# Fitting a nanobody to an archaeal glucose-6-phosphate isomerase

How does a binder grip a surface where oily and polar chemistry lie side by side? The target, glucose-6-phosphate isomerase from the DPANN archaea, offers strands bearing phenylalanine, methionine, leucine and isoleucine, bordered by a helix and by loops that carry charges and backbone hydrogen-bonding groups. Every structure and binding effect described here is inferred by computation, and none is measured.

Target sequence: MTDYKSTIRKFEKGYEKKGTRKLKDIKDRFIDGKEVENILKEEGNLEVYETFTKSFSPMKLTLTVVNPGKVGKEFYLTKGHVHKNRTPEFYILLEGMGSLVLQKAGKSKEVKLKKGKIALISEGWAHRLTNTGRKKLKVLTIYHENSKPDYNLKFKKRITKK

Starting nanobody: QVQLQESGGGLEQPGGSLRLSCATSGVTSMLLSIGWYRQAPGKQRELVATFYESGPPKYADFVEGRFTISRDNAKNTVYLQMNGLRPEDTAVYYCHAMNLVLERLSLSNYWGQGTQVTVSS

A model of the two together, with the target as the first chain:
């Protein structure tokens, strides 16, 4: 069994660019906006996920770390995007449990991530990561350095605890 | 270790055809992509066509349907069929492979020596 813990820690310390998304930053991505406001009042502007990026020209590697949590029944998720310049993206599960929500031309599907497997996001598919587990979800993404994300979209499919 | 060897370049007339070959060896289980780049004099190296680990191949816009990438896994060879050649296709064509190294969360890039394609006007 391959243990990535030390390698992940080195990546988190050796990044070139770090991003952080807190609950307020992505409030409109959750179905229950009223519950987001309740959480903001009672618990504060909780961190939902971080990204750590390094360049390996012509590609970039981003480690995405999504905290466990929910807004109502809806699991914590990433903002989600599609590439304007129609480039693919690779997803590799390192730790935790999660799913990708994929969407193209009004059709949606969920792909459960499996450790040791590479998930390819084909050109034109909007994609969003969801943490369905009780621990931090750590996913490595690989994409072309010239990728242009478009965040101006809404996802139809939601991942909730039943 | 990954090794890439190109062949099939040469001199051609506009509208002609060439087929480039890239013999591969030492490919690891975490191959993310394998394909072709080109570099014309005074220009930056640019993607022509590539296979990703899965899904359909990707072509640069300037290909305009003239080139086709294919592979023969039994021969460990990747091909670029180039039809409708134009003078602006003149360049050194490079085979390129990219592997993910999970133990380091890094990428390794491998390049061939290049093969010259010249399209006379």
């Amino acid at each position: 069994m391959t243990d990535y813990k030390s390698t992940i820690r080195k990546f988190e310390k050796g990044y070139e660019k770090k991003g952080t998304r807190k609950l307020k930053d992505i409030k409109d991505r959750f179905i229950d906006g009223k519950e987001v406001e309740n959480i903001l009042k009672e618990e504060g502007n909780l961190e939902v996920y971080e990204t750590f990026t390094k360049s390996f020209s012509p590609m970039k590697l981003t480690l995405t770390v999504v905290n466990p949590g929910k807004v109502g029944k809806e699991f914590y998720l990433t903002k989600g995007h599609v590439h304007k310049n129609r480039t693919p993206e690779f997803y590799i599960l390192l730790e935790g449990m999660g799913s990708l929500v994929l969407q193209k031309a009004g059709k949606s599907k969920e792909v459960k991530l499996k450790k040791g497997k590479i998930a390819l996001i084909s050109e034109g598919w909007a994609h969003r990561l969801t943490n369905t587990g009780r621990k931090k979800l750590k996913v490595l993404t690989i994409y072309h350095e010239n990728s242009k994300p478009d965040y101006n979209l809404k996802f139809k499919k939601r991942i909730t605890k039943k | 270790q990954v090794q890439l060897q190109e062949s099939g370049g040469g001199l051609e007339q506009p509208g002609g055809s060439l087929r480039l070959s890239c013999a591969t060896s030492g490919v690891t289980s975490m191959l993310l992509s394998i394909g072709w780049y080109r570099q014309a004099p005074g220009k930056q190296r640019e993607l022509v066509a590539t296979f990703y680990e899965s899904g359909p191949p990707k072509y640069a816009d300037f290909v305009e349907g003239r080139f086709t990438i294919s592979r023969d896994n039994a021969k460990n060879t990747v091909y670029l069929q180039m039809n409708g050649l134009r003078p602006e296709d003149t360049a050194v064509y490079y085979c390129h492979a990219m592997n993910l190294v999970l133990e380091r969360l890094s990428l390794s890039n491998y390049w061939g020596q290049g093969t010259q394609v010249t399209v006379s006007s």

Residues are numbered sequentially along each chain, without an antibody numbering scheme. Each trial alters the best design so far and is compared with it.

## Trial 1

Q: What does L32I/L105R do to the starting nanobody?

A: Computed binding goes down sharply. In CDR1, L32 originally lies against target F90 and I142, while L105 in CDR3 nestles among target T7, I8, F11 and L94. The variant has no reliable modelled placement. A charge in that largely oily setting is a plausible cause, but the two replacements are not tested separately.

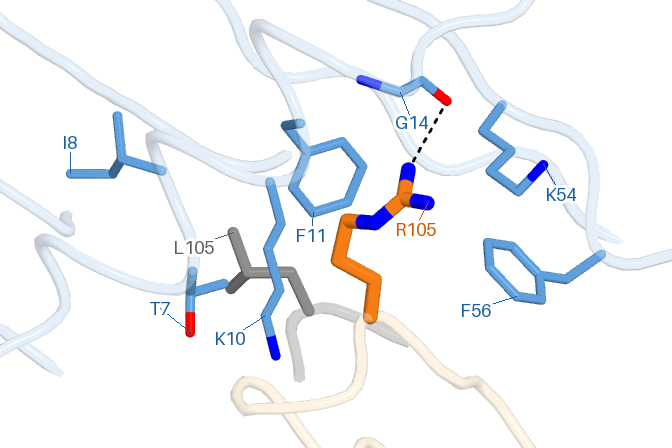
L105R near target T7, I8 and F11, with the old side chain gray, the new one orange and target residues blue. Throughout, dashed lines are the polar contacts of just the one model drawn; a bond that most other predictions lack is treated as absent in the text.

## Trial 2

Q: How does S33I/E53G, spanning CDR1 and CDR2, fare?

A: It is a far better predicted binder. S33 has no lasting contact, whereas I33 reaches target M59 and F90. E53 only grazes target F90 and I118, and glycine still skims F90. Framework residue Y37 also gains contact with target P58 and a hydrogen bond to target H144. Adding a hydrocarbon and removing an acid could both suit this nonpolar patch, so the credit is shared. The pair is carried forward.

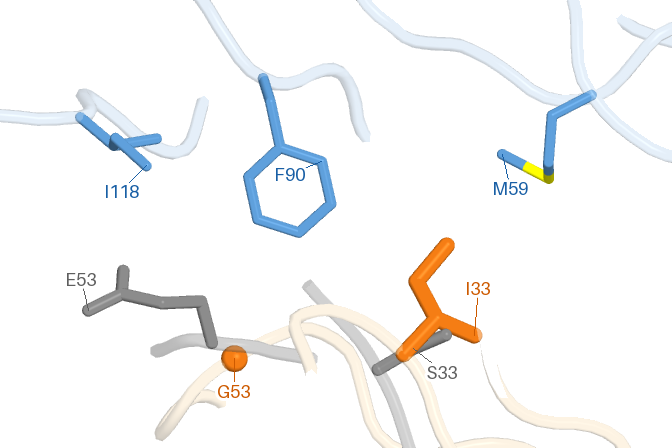
S33I/E53G with target M59, F90 and I118.

## Trial 3

Q: Does the extra methyl group of S106T, in CDR3, matter?

A: Yes, it is predicted to destabilize the complex. Both serine and threonine touch target F56, but several contacts elsewhere disappear, including that of binder W111 with target P58. Branching may nudge the loop, although the local contacts do not explain the loss.

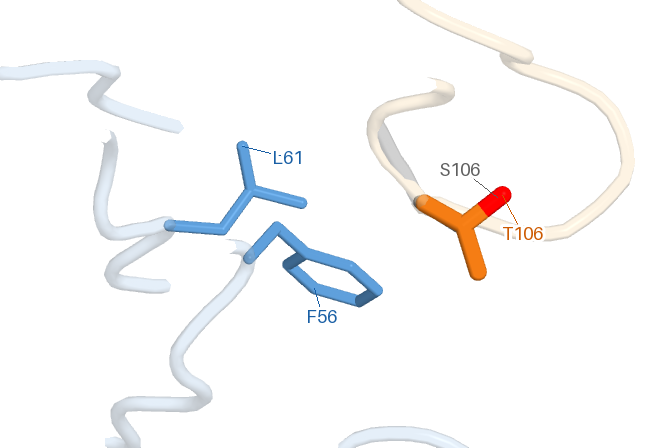
S106T beside target F56 and L61.

## Trial 4

Q: What happens when E103P puts a ring into the CDR3 backbone?

A: Computed binding is essentially unchanged. E103 makes a backbone hydrogen bond to target T7, while proline rests against target T2 and makes one to target Y4. Binder L100 and L102 gain target I118 but lose target I142 and Y4, respectively. These exchanges seem to cancel, and E103 stays.

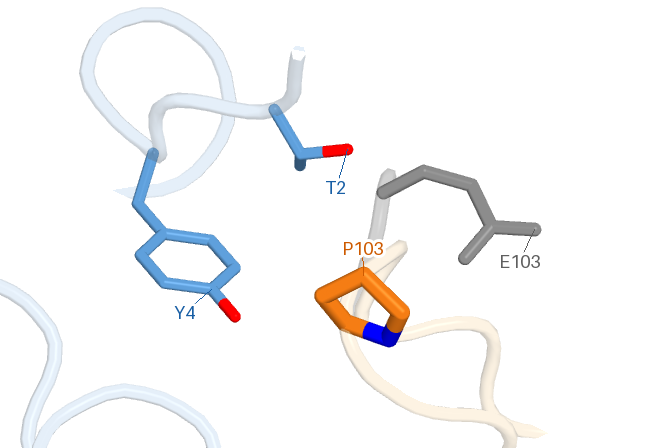
E103P near target T2 and Y4, with the old binder laid onto the new pose.

## Trial 5

Q: What follows from L102V/S106K, both in CDR3?

A: The result is a poorer predicted binder. V102 still meets target Y4, and K106 still meets target F56. Farther away, binder I33 loses target F90 and binder Y37 loses target P58. Those losses may matter, but neither replacement can be singled out as their cause.

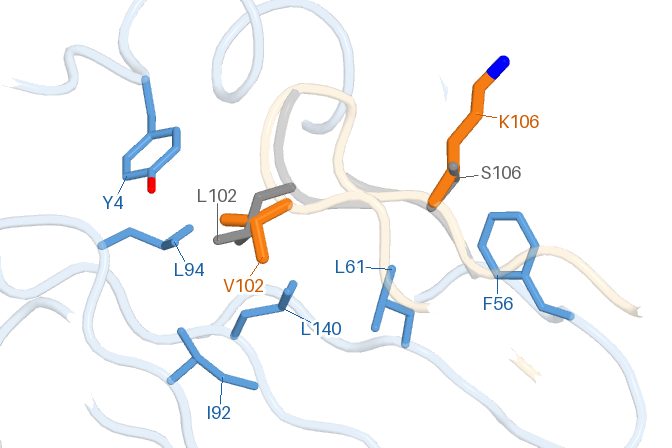
L102V/S106K with target Y4, F56 and nearby aliphatic residues.

## Trial 6

Q: What is the effect of L100R in CDR3?

A: This replacement is predicted to destabilize the complex severely. L100 sits among target I92, L140 and I142, and with arginine no dependable binding arrangement emerges. Those three hydrocarbon side chains offer nothing to pair with a charge, so burying arginine probably costs it water without compensation.

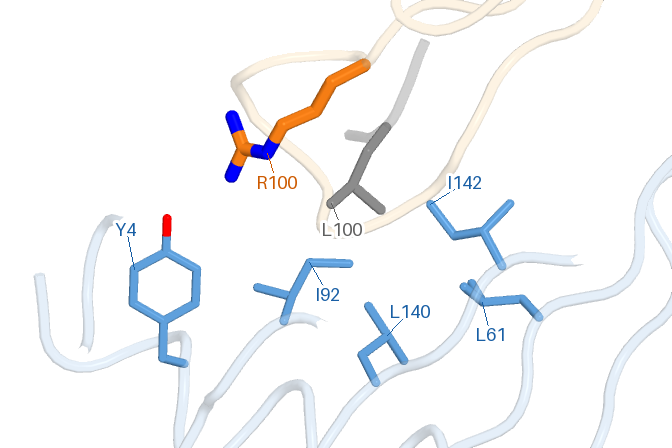
L100R among target I92, L140 and I142, with the variant laid onto the earlier design's pose.

## Trial 7

Q: Where does L32A/E103I/L105A/S106H take the design?

A: Computed binding goes down steeply. A32 gives up leucine's contacts with target F90 and I118. A105 touches target K10 and F11, losing target T7, I8 and L94. I103 lacks the backbone hydrogen bond to target T7, while H106 remains against target F56. Shrinking two leucines plausibly leaves the interface underfilled, though all four changes may contribute.

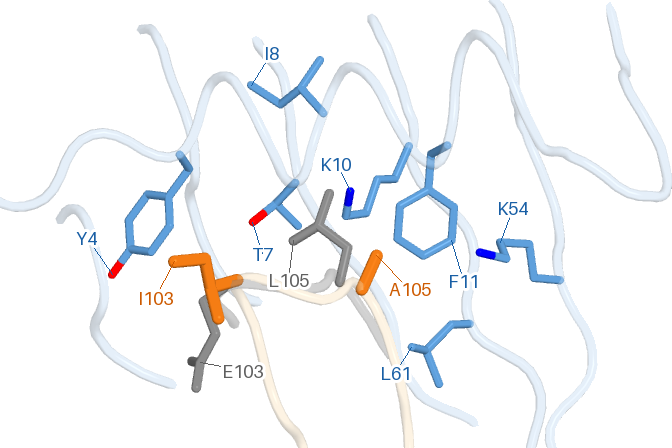
L105A and E103I near target T7, I8, K10 and F11.

## Trial 8

Q: N109Q lengthens a CDR3 amide by one carbon; what comes of it?

A: Computed binding holds about level. N109 hydrogen-bonds to the backbone of target F56 and S57, whereas glutamine merely brushes target S57 and P58. Binder Y37 also loses its bond to target H144. New contacts from binder M30 and M98 may compensate, or these hydrogen bonds may add little over bonds to water. N109 is retained.

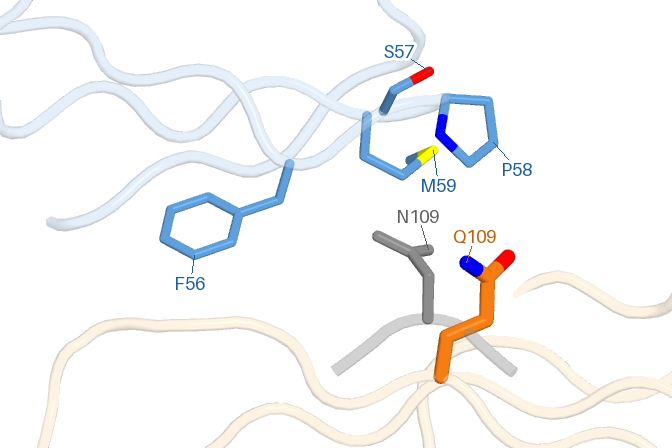
N109Q alongside target F56, S57 and P58.

## Trial 9

Q: How does the interface respond to M98F in CDR3?

A: Phenylalanine is predicted to stabilize the complex. Methionine contacts target I142, and the ring keeps that partner while adding target F56 and M59. Neighbouring CDR3 contacts also shift. A broad, rigid side chain probably fills this nonpolar space more completely than a slender, flexible one. F98 joins the best design so far.

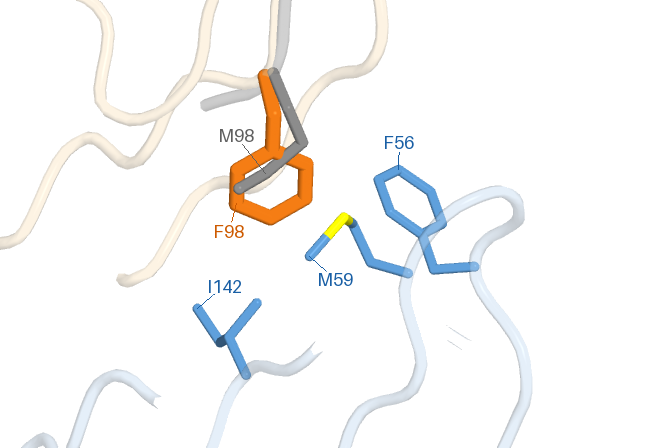
M98F with target F56, M59 and I142.

## Trial 10

Q: What is the combined effect of M30S/N99R/E103P/L107V?

A: Computed binding goes up. P103 turns a glancing approach into contact with target T2 and a backbone hydrogen bond to target Y4. V107 keeps leucine's partners, target F56 and L61, and binder F98 now reaches L61 too, perhaps because valine leaves more room. S30 only skims target I118, and position 99 has no steady partner before or after. E103P alone was neutral in an earlier design, and no single replacement can claim this gain. All four are carried forward.

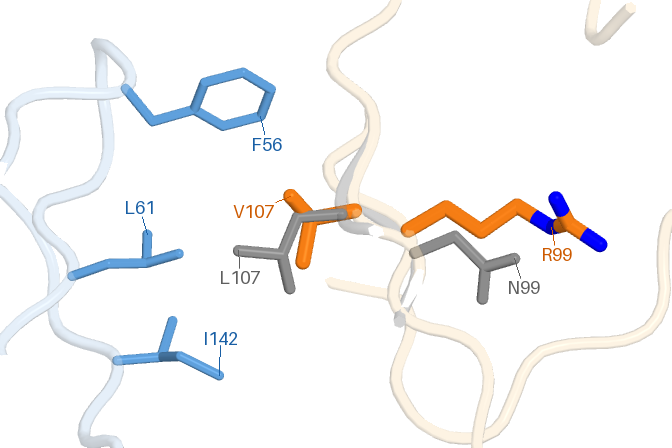
L107V and N99R, shown with target F56, L61 and I142.

## Trial 11

Q: How does S30G/L31F/I34V/P103S compare?

A: It is about as good a predicted binder. F31 loses leucine's contact with target F90, S103 only brushes target T2 and Y4, and G30 and V34 make no lasting contacts. Binder L102 takes over backbone hydrogen bonding to target Y4, which may offset the losses. None of the four is adopted.

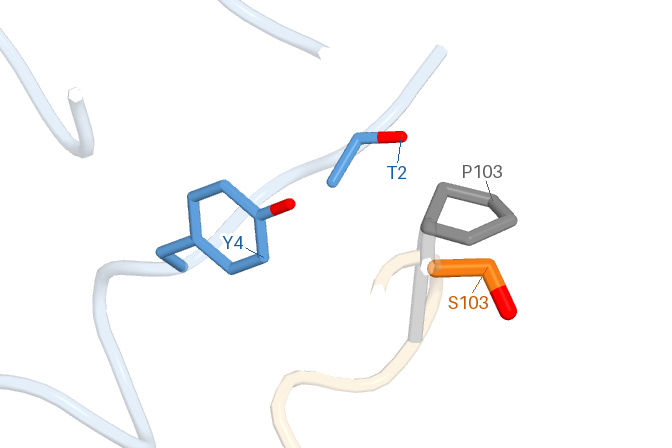
P103S beside target T2 and Y4.

## Trial 12

Q: What does K58R/F98L/L100I/N109I bring?

A: Together they give a poorer predicted binder. In CDR2, R58 preserves the salt bridge to target E123 and adds a hydrogen bond to the backbone of target N85. However, L98 touches target F90 in place of the ring's partners, target F56, M59, L61 and I142. I100 trades target I92 for I118 and I142, and I109 cannot make asparagine's side-chain hydrogen bonds. Losing the ring is a likely contributor, given trial 9, but is not isolated here.

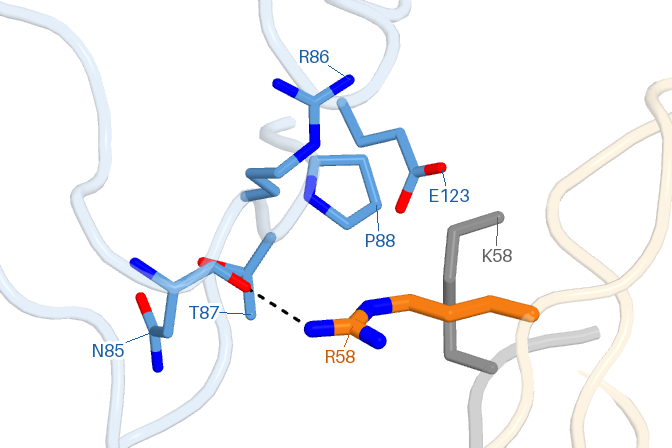
K58R with target N85, R86 and E123.

## Trial 13

Q: What happens to the complex with H96N/L102G/L105D/S108H, all in CDR3?

A: Computed binding goes down by a wide margin. G102 loses leucine's contact with target I118. D105 makes a backbone hydrogen bond to target T7 but surrenders the packing against target Y4, T7 and L140. N96 still touches target P58, while H108 loses serine's faint contact with target F56. Removing two hydrophobic side chains is the likeliest explanation, though the individual effects are unknown.

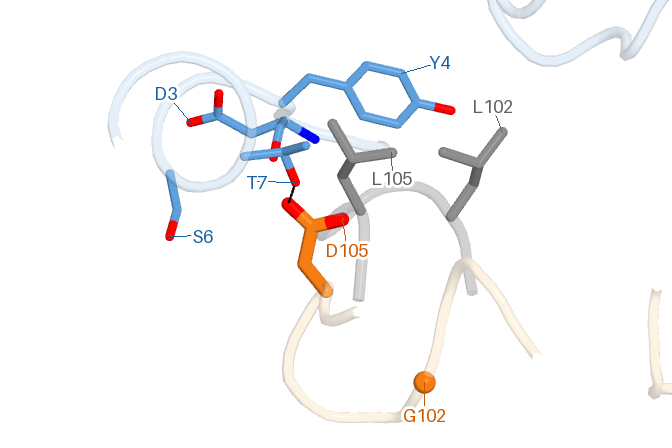
L105D and L102G near target Y4 and T7, with the old binder laid onto the new pose.

## Trial 14

Q: What does F98R do on its own?

A: It makes a far poorer predicted binder. Phenylalanine lies among target F56, M59, L61 and I142, and the arginine variant cannot be placed with confidence. Arginine is also large and has a flat end, so its charge is probably what clashes with these nonpolar surroundings.

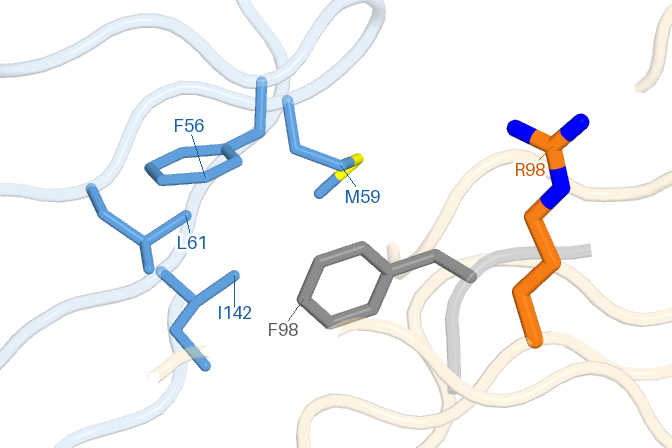
F98R amid target F56, M59, L61 and I142.

## Trial 15

Q: And what of the pair F98R/S108I?

A: The pair is predicted to destabilize the complex greatly. S108 only grazes target F56, and isoleucine could offer more hydrocarbon there, but again no reliable arrangement emerges. F98R alone already causes a large loss, so this says little about I108 except that it brings no rescue.

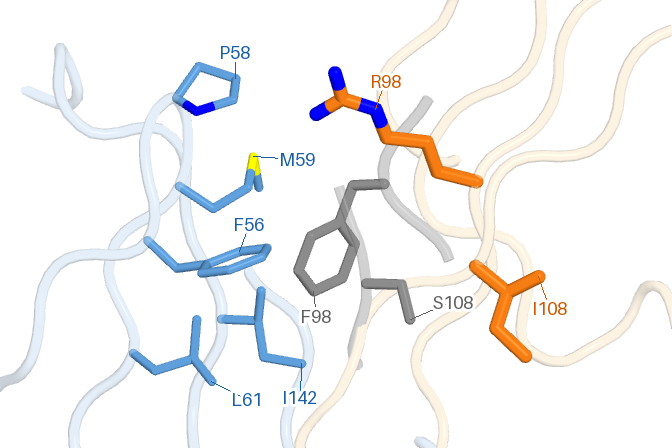
F98R/S108I near target F56, P58, M59 and L61.

## The resulting design

The best design overall comes from trial 10 and carries M30S/S33I/E53G/M98F/N99R/E103P/L107V. It is a far better predicted binder than the start, with a confidently modelled interface.

Final nanobody: QVQLQESGGGLEQPGGSLRLSCATSGVTSSLLIIGWYRQAPGKQRELVATFYGSGPPKYADFVEGRFTISRDNAKNTVYLQMNGLRPEDTAVYYCHAFRLVLPRLSVSNYWGQGTQVTVSS

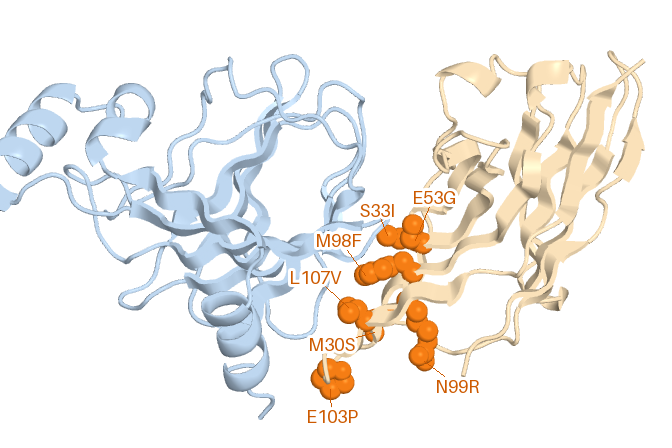
The final complex, with the target pale blue, the binder pale orange and side chains that differ from the start as orange spheres.

## What this target wants

The predictions favor a well-filled hydrophobic centre. Binder position 98 does best with an aromatic ring against target F56, M59, L61 and I142. Aliphatic side chains complete the patch: binder I33 on target M59 and F90, L100 on target I92, L105 on target Y4, T7 and L140, and V107 on target F56 and L61. The evidence for 33, 105 and 107 comes only from combined replacements.

Around the rim, the favored design pairs binder K58 with target E123, Y37 with target H144, and N109 with the target backbone at F56 and S57. Positions 103 and 109 tolerate some variation, while serine does better than threonine at 106.

The predictions argue most strongly against arginine at binder positions 98 and 100. Less directly, they discourage charging or shrinking L105 and stripping away the leucines at 32 and 102.